Substitution notes: a 67-residue minibinder against the Nudix protein YjhB

The target is YjhB, annotated as an ADP-ribose pyrophosphatase of the Nudix family, from Bacillota; the sequence used may be one domain of the full protein. Nudix enzymes typically hydrolyse nucleoside diphosphates linked to another group.

Target sequence: MIKLNEKNHIFHIGERENHMIVRDCAGGIVFCGDRVLMILNDKHEWSFPKGVVRPGQKMTEIAVKRIKAEAGVDASIIAPCGKTKYEFFSVTRRKPVHNNVSWFVMKAEKDEVNASLSEGFVDARFFTIEEALETITYSQDKSLLMMAYQRYKEIV

Starting binder sequence: DEEAEVAANIAAMQLFIDDFLRDPAAFPKGARKWYNIKGRRVALTVTKSGELILARKPPGASDDDDQ

Computed backbone of the complex, before any changes:
């Protein structure tokens, strides 16, 4: 039987194990002019494209590939931008999952987008920075955008 | 009352979990239910692979499909 535990922020479902799942991910904050790329999933959440980096893969290659695969944008990396992480509990696998995301500041020459429905994305759009800050749900992503934009302005 | 609301939300989450484990195929991929626990939002989500996950901030669309 799986039983919820509300203590602290870690949910304990049934027999919590020491063997957590850790995933390395890479993603991109893509600018075209003074606008930033965001993607919309089928749950109406605007976010930045990212993907899992498997053993033997390069983080920079995955970041570029995910931008193209999710939003249809050709982008190049101009700088690293820091890391975020998030966690969830897999009820089915009865294990906590920790994702560590390495982010890259990226530039696109064209603002043409094509959101990938087969990847679960229903829209993609370049927003002004102000619009993006009002659209982002999670405070961690707002901080990430501000840091990425500052870095972008220093280079481009 | 906050304590009563939290207890009700935990019970509702437990029922969702129990229903899912009883018949996972009855739940469409992408199904999501939000709950408030002591002022924090949590979600139960059925991923594209049919896995049930629990997150304090629900993961983005690519979390479970990137494995």
């Amino acid at each position: 039987m799986i039983k919820l535990n509300e203590k602290n922020h870690i949910f304990h479902i049934g027999e919590r194990e020491n063997h957590m799942i850790v995933r390395d991910c890479a993603g991109g904050i893509v600018f075209c002019g003074d606008r930033v790329l965001m993607i919309l999933n089928d749950k109406h959440e605007w976010s930045f494209p990212k993907g899992v980096v498997r053993p033997g893969q390069k983080m920079t290659e995955i970041a570029v590939k995910r931008i193209k695969a999710e939003a249809g944008v050709d982008a190049s990396i101009i700088a690293p931008c820091g890391k975020t992480k998030y966690e969830f509990f897999s009820v089915t696998r009865r294990k906590p999952v920790h994702n560590n995301v390495s982010w890259f500041v990226m530039k696109a020459e064209k603002d043409e987008v094509n959101a990938s429905l087969s990847e679960g994305f229903v829209d993609a759009r370049f927003f002004t920075i102000e619009e993006a800050l009002e659209t982002i749900t999670y405070s961690q992503d707002k901080s990430l955008l501000m840091m990425a934009y500052q870095r972008y302005k220093e280079i481009v | 009352d906050e304590e009563a609301e939290v207890a009700a939300n935990i019970a509702a989450m437990q029922l969702f979990i129990d229903d899912f484990l009883r018949d996972p195929a009855a739940f469409p991929k992408g199904a999501r239910k939000w709950y408030n626990i002591k002022g924090r939002r949590v979600a139960l989500t059925v991923t594209k692979s049919g896995e049930l996950i629990l997150a304090r901030k629900p993961p983005g669309a690519s979390d479970d499909d990137d494995q």

Both the complex structures and the verdicts on binding were computed, not measured in the lab. Each variant below was built on the best design so far, and a substitution was carried forward only if the variant was predicted to bind better than that design.

In the starting model, three parts of the binder met the target. Helix 1 laid I10, M13, Q14, I17 and L21 over the target's N-terminal residues I2, L4 and E6. The third strand (E51 to A55) ran along the target's F88 to R93, with L52 and L54 pairing backbone to backbone and E51 forming a salt bridge with the target's R93. The C-terminal tail, from R56 onward, crossed H9, Y86 and Y138. Away from these, R32 made a salt bridge with the target's E45 while sitting close to K43, which is also positive.

The first variant was M13→I. M13 sits on helix 1, where its side chain rested on the target's L4. M13→I in the binder was predicted to weaken binding to the target, so M13 stayed. The model did not settle on a firm placement for this variant, so its contacts cannot explain the result. Isoleucine is greasy too, but stiffer and branched close to the backbone, which may have suited this spot less.

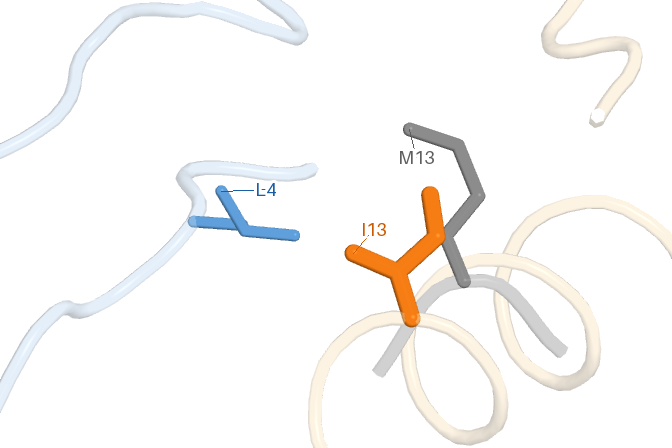
M13→I in close-up, with the old side chain in gray, the new one in orange and the target's L4 in blue. Each close-up shows one of several predicted models, with close polar atoms joined by dashes; the text goes by what most predictions agree on, which may be fewer bonds.

The next variant was D66→Y, in the C-terminal tail. D66 touched the target only through its backbone, which hydrogen-bonded to R54. Following D66→Y, this binder was predicted to bind the target more tightly, and Y66 was carried forward. The pose shifted. Y66 itself made only slight contact with the target's Y138, but nearby G60 now paired with Q140 through the backbone and A61 rested on Y138. The salt bridge from D63 to K50 was lost. An aromatic side chain probably suits the area around Y138 better than a charged one, though the shift makes the cause hard to pin down.

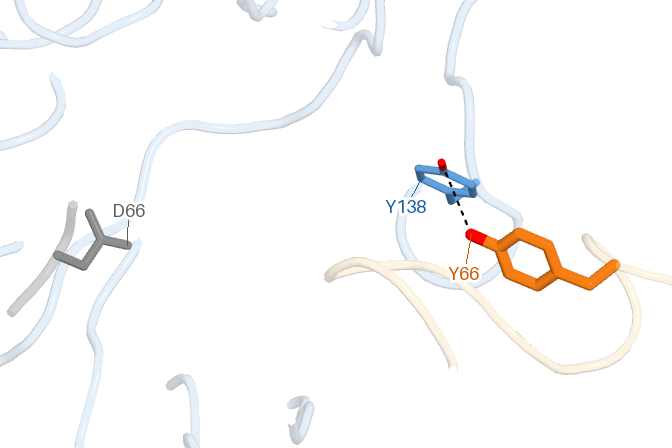
D66→Y in close-up, with the old binder laid onto the new pose and the target's Y138 drawn.

A61→S came next, in the same tail, where the methyl group of A61 lay against the target's Y138. Honestly, the A61→S mutant looked like a step backward in the prediction, and A61 was kept. S61 held no steady contact with the target, and the neighbouring links from G60 to Q140 and from S62 to S139 went as the pose shifted. Serine is close to alanine in size, so its added polarity beside an aromatic ring is the likelier problem.

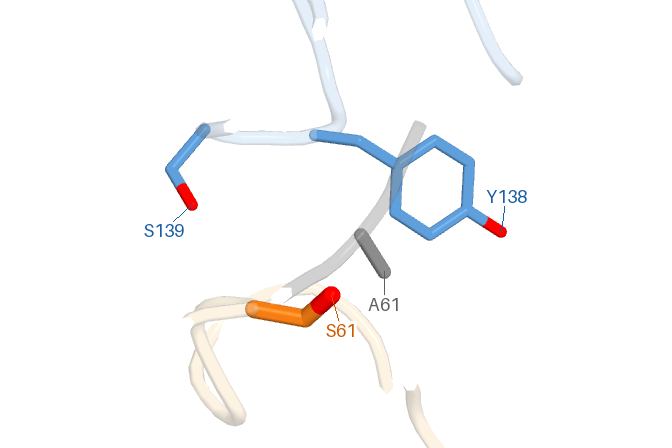
A61→S in close-up, with the target's Y138 and S139 drawn.

The following variant was E51→D, on strand 3. E51 hydrogen-bonded to the target's S90, lay against T92 and formed a salt bridge with R93. E51→D in the binder was predicted to leave binding to the target about as it was, so E51 was retained. The shorter D51 kept only a hydrogen bond to T92 in the model. Keeping the negative charge near R93 may have made up for the lost reach.

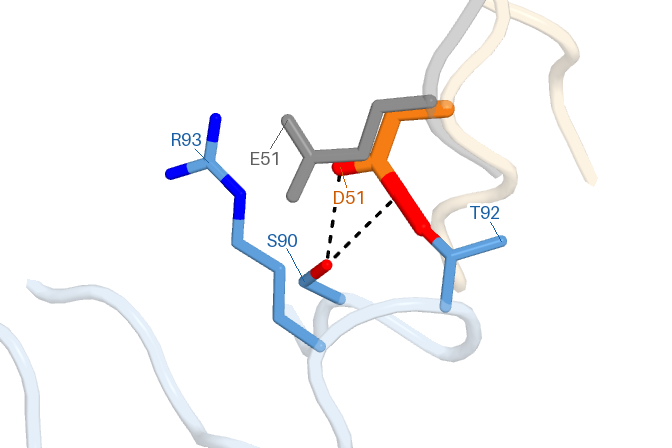
E51→D in close-up, with the target's S90, T92 and R93 drawn.

Y66→F returned to the tail position changed earlier, where Y66 had only a light touch on the target's Y138. Following Y66→F, this binder was predicted to bind the target much more tightly, and F66 was carried forward. F66 now lay firmly against Y138, and K48 gained a salt bridge with the target's E119, while L54 lost its contact with F11. The two side chains differ only by a hydroxyl, so a purely greasy ring seems to fit better here.

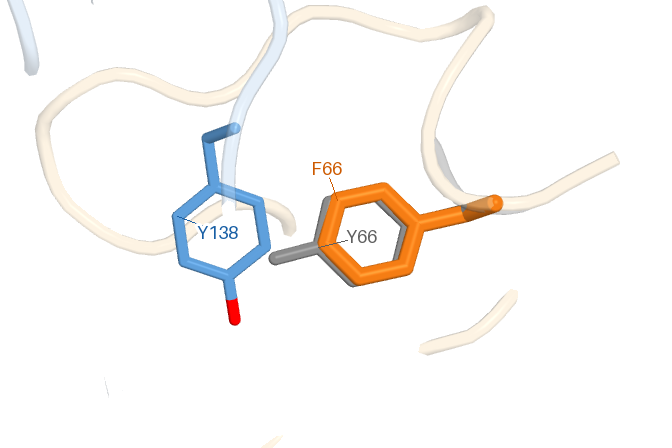
Y66→F in close-up, with the target's Y138 drawn.

L54→I was tried on strand 3, where L54 paired with the target's F89 through the backbone. Honestly, the L54→I mutant looked like a wash in the prediction, and L54 stayed. I54 kept the backbone pairing and added side-chain contacts with the target's I10, F89 and V91. K38 gained a salt bridge with E6, but K48 lost the one with E119. Leucine and isoleucine are equally greasy and alike in size, which fits so small a difference.

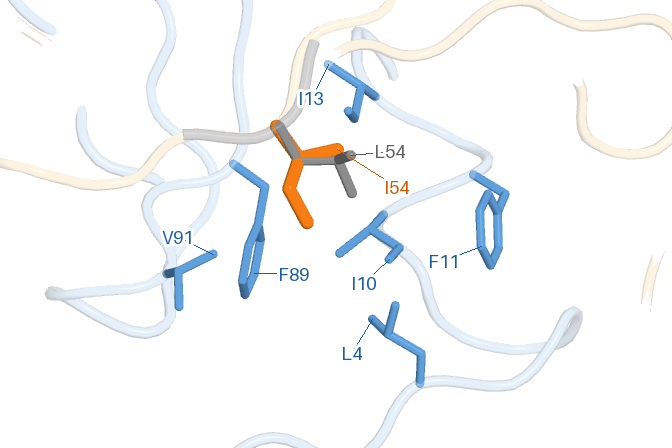
L54→I in close-up, with the target's L4, I10, F11, I13, F89 and V91 drawn.

E51→A took the strand 3 glutamate down to a methyl group. In the best design so far, E51 still reached S90, T92 and R93. E51→A in the binder was predicted to weaken binding to the target severely, and E51 was kept. A51 made only slight contact with T92, and the tail's links from G60 to Q140 and A61 to Y138 disappeared as well. Alanine can offer R93 neither charge nor a hydrogen bond, the likely root of the loss.

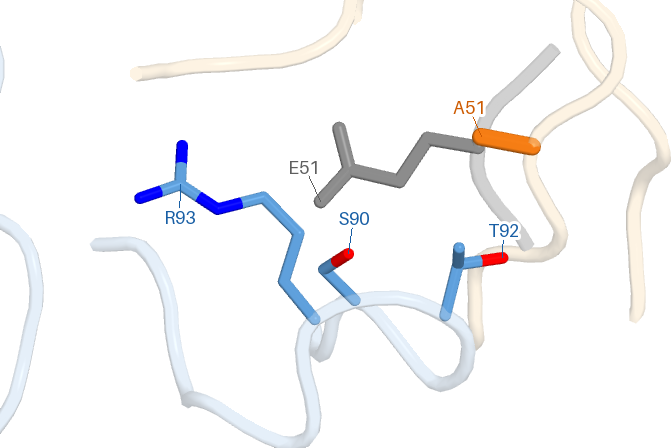
E51→A in close-up, with the target's S90, T92 and R93 drawn.

A61→G removed the methyl group that lay on the target's Y138; the backbone of A61 also hydrogen-bonded to Q140. Following A61→G, this binder was predicted to bind the target far less tightly, so A61 remained. The pose shifted, leaving G61 with a faint contact to N41 and F121, and the neighbouring links to S139 and Q140 were gone. Glycine has no side chain to set against Y138 and makes a loop more flexible, and either could have contributed.

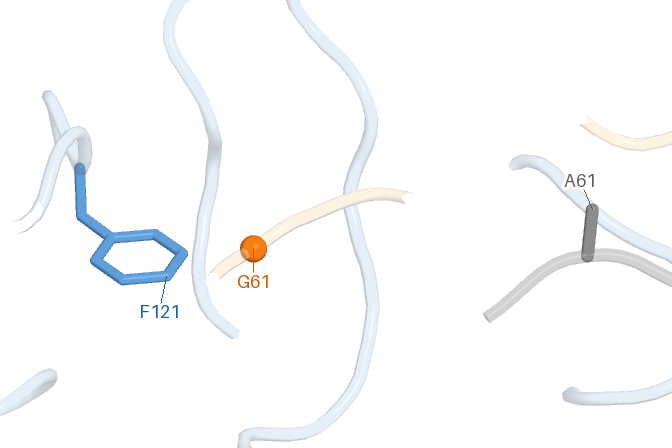
A61→G in close-up, with the old binder laid onto the new pose and the target's F121 drawn.

E51→F placed a large aromatic ring where E51 had bonded to S90 and R93 and touched T92. Honestly, the E51→F mutant looked like a big step backward in the prediction, and E51 stayed. The model gave no dependable placement, so there are no new contacts to read. A neutral ring cannot form a salt bridge with R93, which probably counted against it.

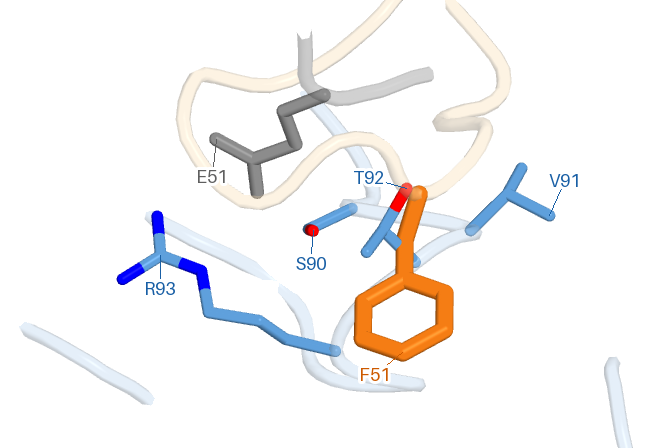
E51→F in close-up, with the variant laid onto the earlier design's pose and the target's S90, V91, T92 and R93 drawn.

I10→W was made near the start of helix 1, where I10 rested on the target's E6. I10→W in the binder was predicted to weaken binding to the target by a wide margin, so I10 was kept. The pose shifted and W10 only grazed L4. D65 picked up a salt bridge with K50 and a hydrogen bond to Y86, but K48, G60 and A61 lost their contacts with E119, Q140 and Y138. Tryptophan is much bulkier than isoleucine and may have pushed the helix out of place.

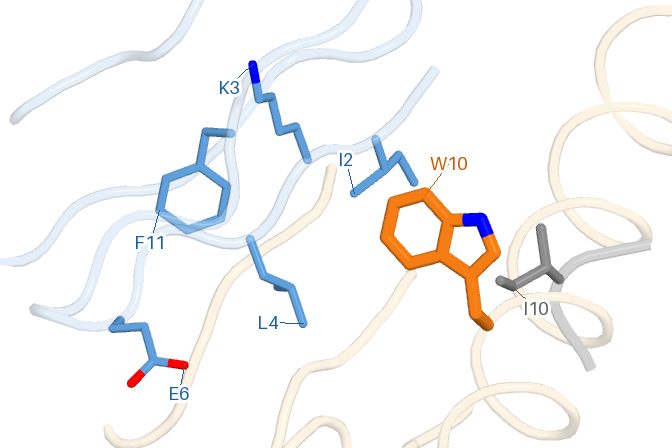
I10→W in close-up, with the target's I2, K3, L4, E6 and F11 drawn.

F66→A trimmed the tail's ring, which lay on the target's Y138. Following F66→A, this binder was predicted to bind the target far less tightly, and F66 remained. The pose shifted, A66 had only traces of contact with the target's R66 and E119, and R32 and K48 lost their contacts with K43 and E119. A methyl group is probably too small to replace the ring against Y138.

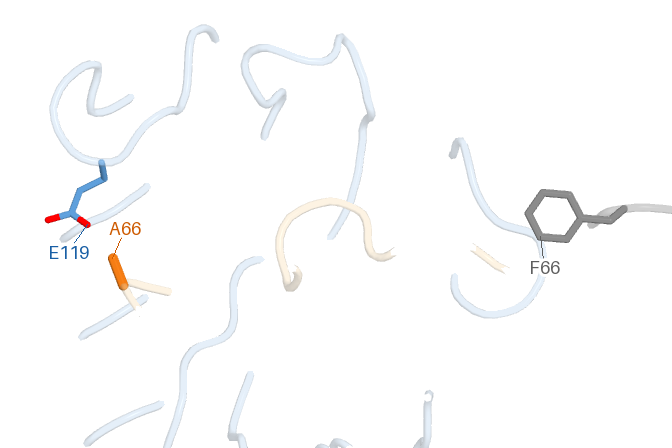
F66→A in close-up, with the old binder laid onto the new pose and the target's E119 drawn.

I37→V was on strand 1, where I37 had no steady contact with the target in the best design so far. Honestly, the I37→V mutant looked like a wash in the prediction, and I37 stayed. V37 did touch the target's F11, as did V42, and K38 gained a salt bridge with E6. Those additions brought no predicted benefit, and the contacts don't show why; the swap itself is a mild one between greasy, branched side chains.

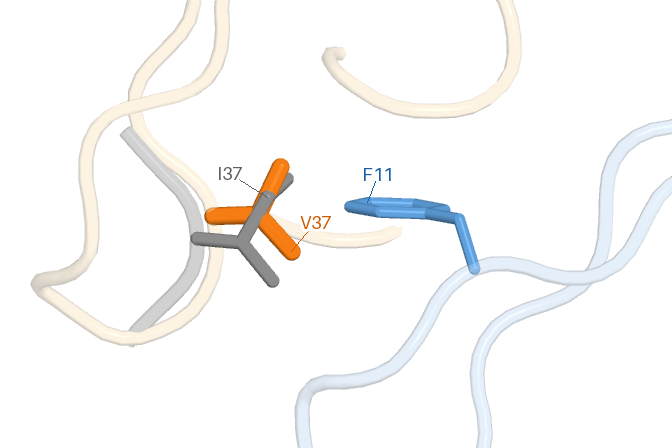
I37→V in close-up, with the target's F11 drawn.

E51→Q kept the length of the glutamate that held S90, T92 and R93 but removed its charge. E51→Q in the binder was predicted to weaken binding to the target, and E51 was kept. Q51 retained only weak contact with T92 and R93, and the backbone hydrogen bond from L52 to T92 was lost. Since the two side chains are nearly the same size, the missing negative charge is the likely reason.

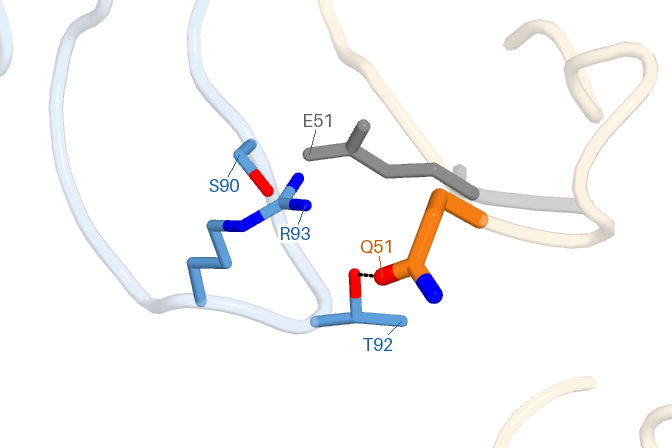
E51→Q in close-up, with the target's S90, T92 and R93 drawn.

S62→D changed a tail residue that hydrogen-bonded to the target's S139. Following S62→D, this binder was predicted to bind the target far less tightly, so S62 stayed. D62 still touched S139 but without the hydrogen bond, and K48 lost its contacts with E119. Aspartate is larger than serine and charged, and this tight spot may tolerate neither.

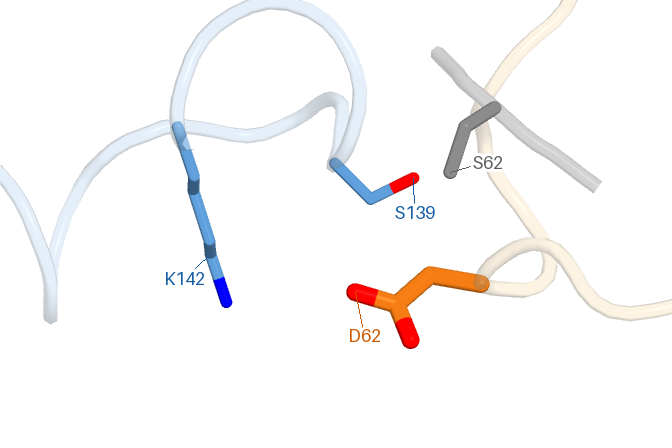
S62→D in close-up, with the old binder laid onto the new pose and the target's S139 and K142 drawn.

G30→S was in the loop before strand 1, where the backbone of G30 hydrogen-bonded to the target's K43. Honestly, the G30→S mutant looked like an improvement in the prediction, and S30 was carried forward. S30 lay against the target's D42, while the backbones of K29 and V46 took up hydrogen bonds to K43. Serine adds a small polar side chain where glycine had none, which seems to suit this charged stretch of the target.

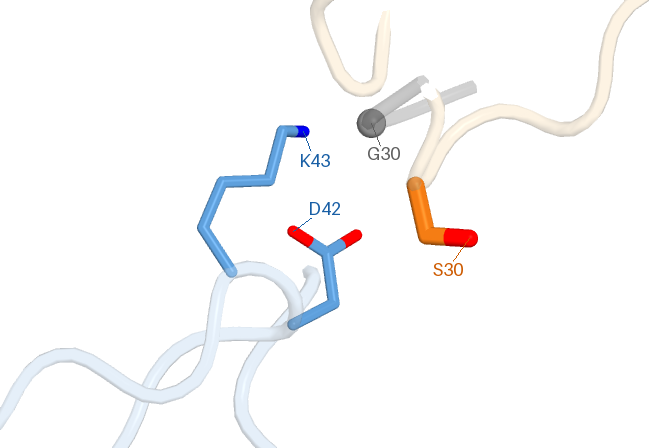
G30→S in close-up, with the target's D42 and K43 drawn.

G60→N was in the tail, where G60 paired with the target's Q140 backbone to backbone. G60→N in the binder was predicted to weaken binding to the target greatly, and G60 was kept. N60 had only a passing contact with Q140, and A61 and S62 lost their links to Y138, Q140 and S139. Asparagine brings a side chain where there was none, which may have crowded the backbone pairing.

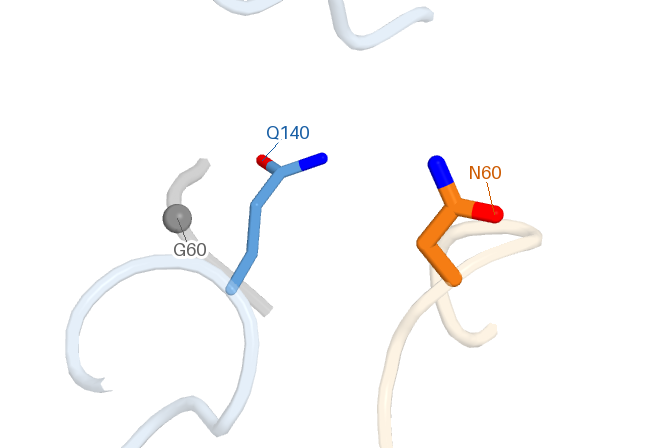
G60→N in close-up, with the old binder laid onto the new pose and the target's Q140 drawn.

D65→Q altered a tail residue that lay against the target's Y138 and S139 and hydrogen-bonded to S139 through its side chain. Following D65→Q, this binder was predicted to bind the target far less tightly, so D65 stayed. The pose shifted: Q65 paired with E87 through the backbone instead, and P59 and G60 lost their contacts with Y86 and Q140. Glutamine is longer and uncharged, so it probably could not take aspartate's place beside S139.

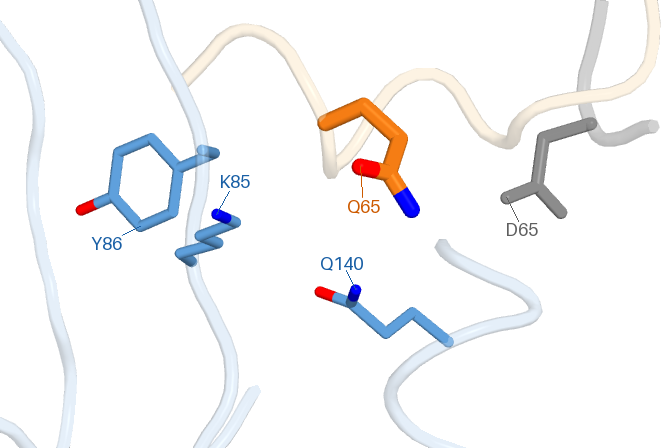
D65→Q in close-up, with the old binder laid onto the new pose and the target's K85, Y86 and Q140 drawn.

The best design overall was therefore the starting sequence with D66→F (reached by way of tyrosine) and G30→S. It was predicted to bind far better than the start, with a confidently modelled interface.

Final binder sequence: DEEAEVAANIAAMQLFIDDFLRDPAAFPKSARKWYNIKGRRVALTVTKSGELILARKPPGASDDDFQ

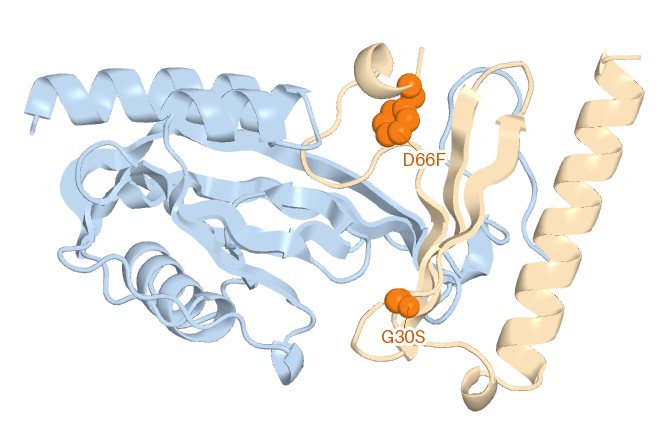
The whole final complex, with the target in pale blue, the binder in pale orange and the side chains that differ from the start shown as orange spheres.

Taken together, the predictions favor a binder that meets this target in three places. Along the target's strand from F88 to R93, they favor backbone pairing through L52 and L54, plus an acidic side chain at 51 to face R93. Glutamate and aspartate came out about level there, while glutamine, alanine and phenylalanine all lost ground. At 54, leucine and isoleucine were interchangeable.

Around the target's Y138 to Q140, the tail was the most sensitive region tested. The predictions favor a greasy aromatic ring at 66, with phenylalanine ahead of tyrosine and alanine far behind. They also favor alanine at 61, since both serine and glycine did worse, and the original G60, S62 and D65, though each of those was challenged only once. Added bulk, misplaced charge or lost hydrogen bonds are the things to avoid here, and changes often cost neighbouring contacts too.

Over the target's N-terminal residues, helix 1 is expected to need greasy side chains of the right shape: tryptophan at 10 was far too much, and isoleucine at 13 was worse than methionine. Near D42 and K43, a small polar serine at 30 was favored over glycine, on the strength of a single comparison. R32, with its modelled salt bridge to E45, was never varied, so its importance remains an open question.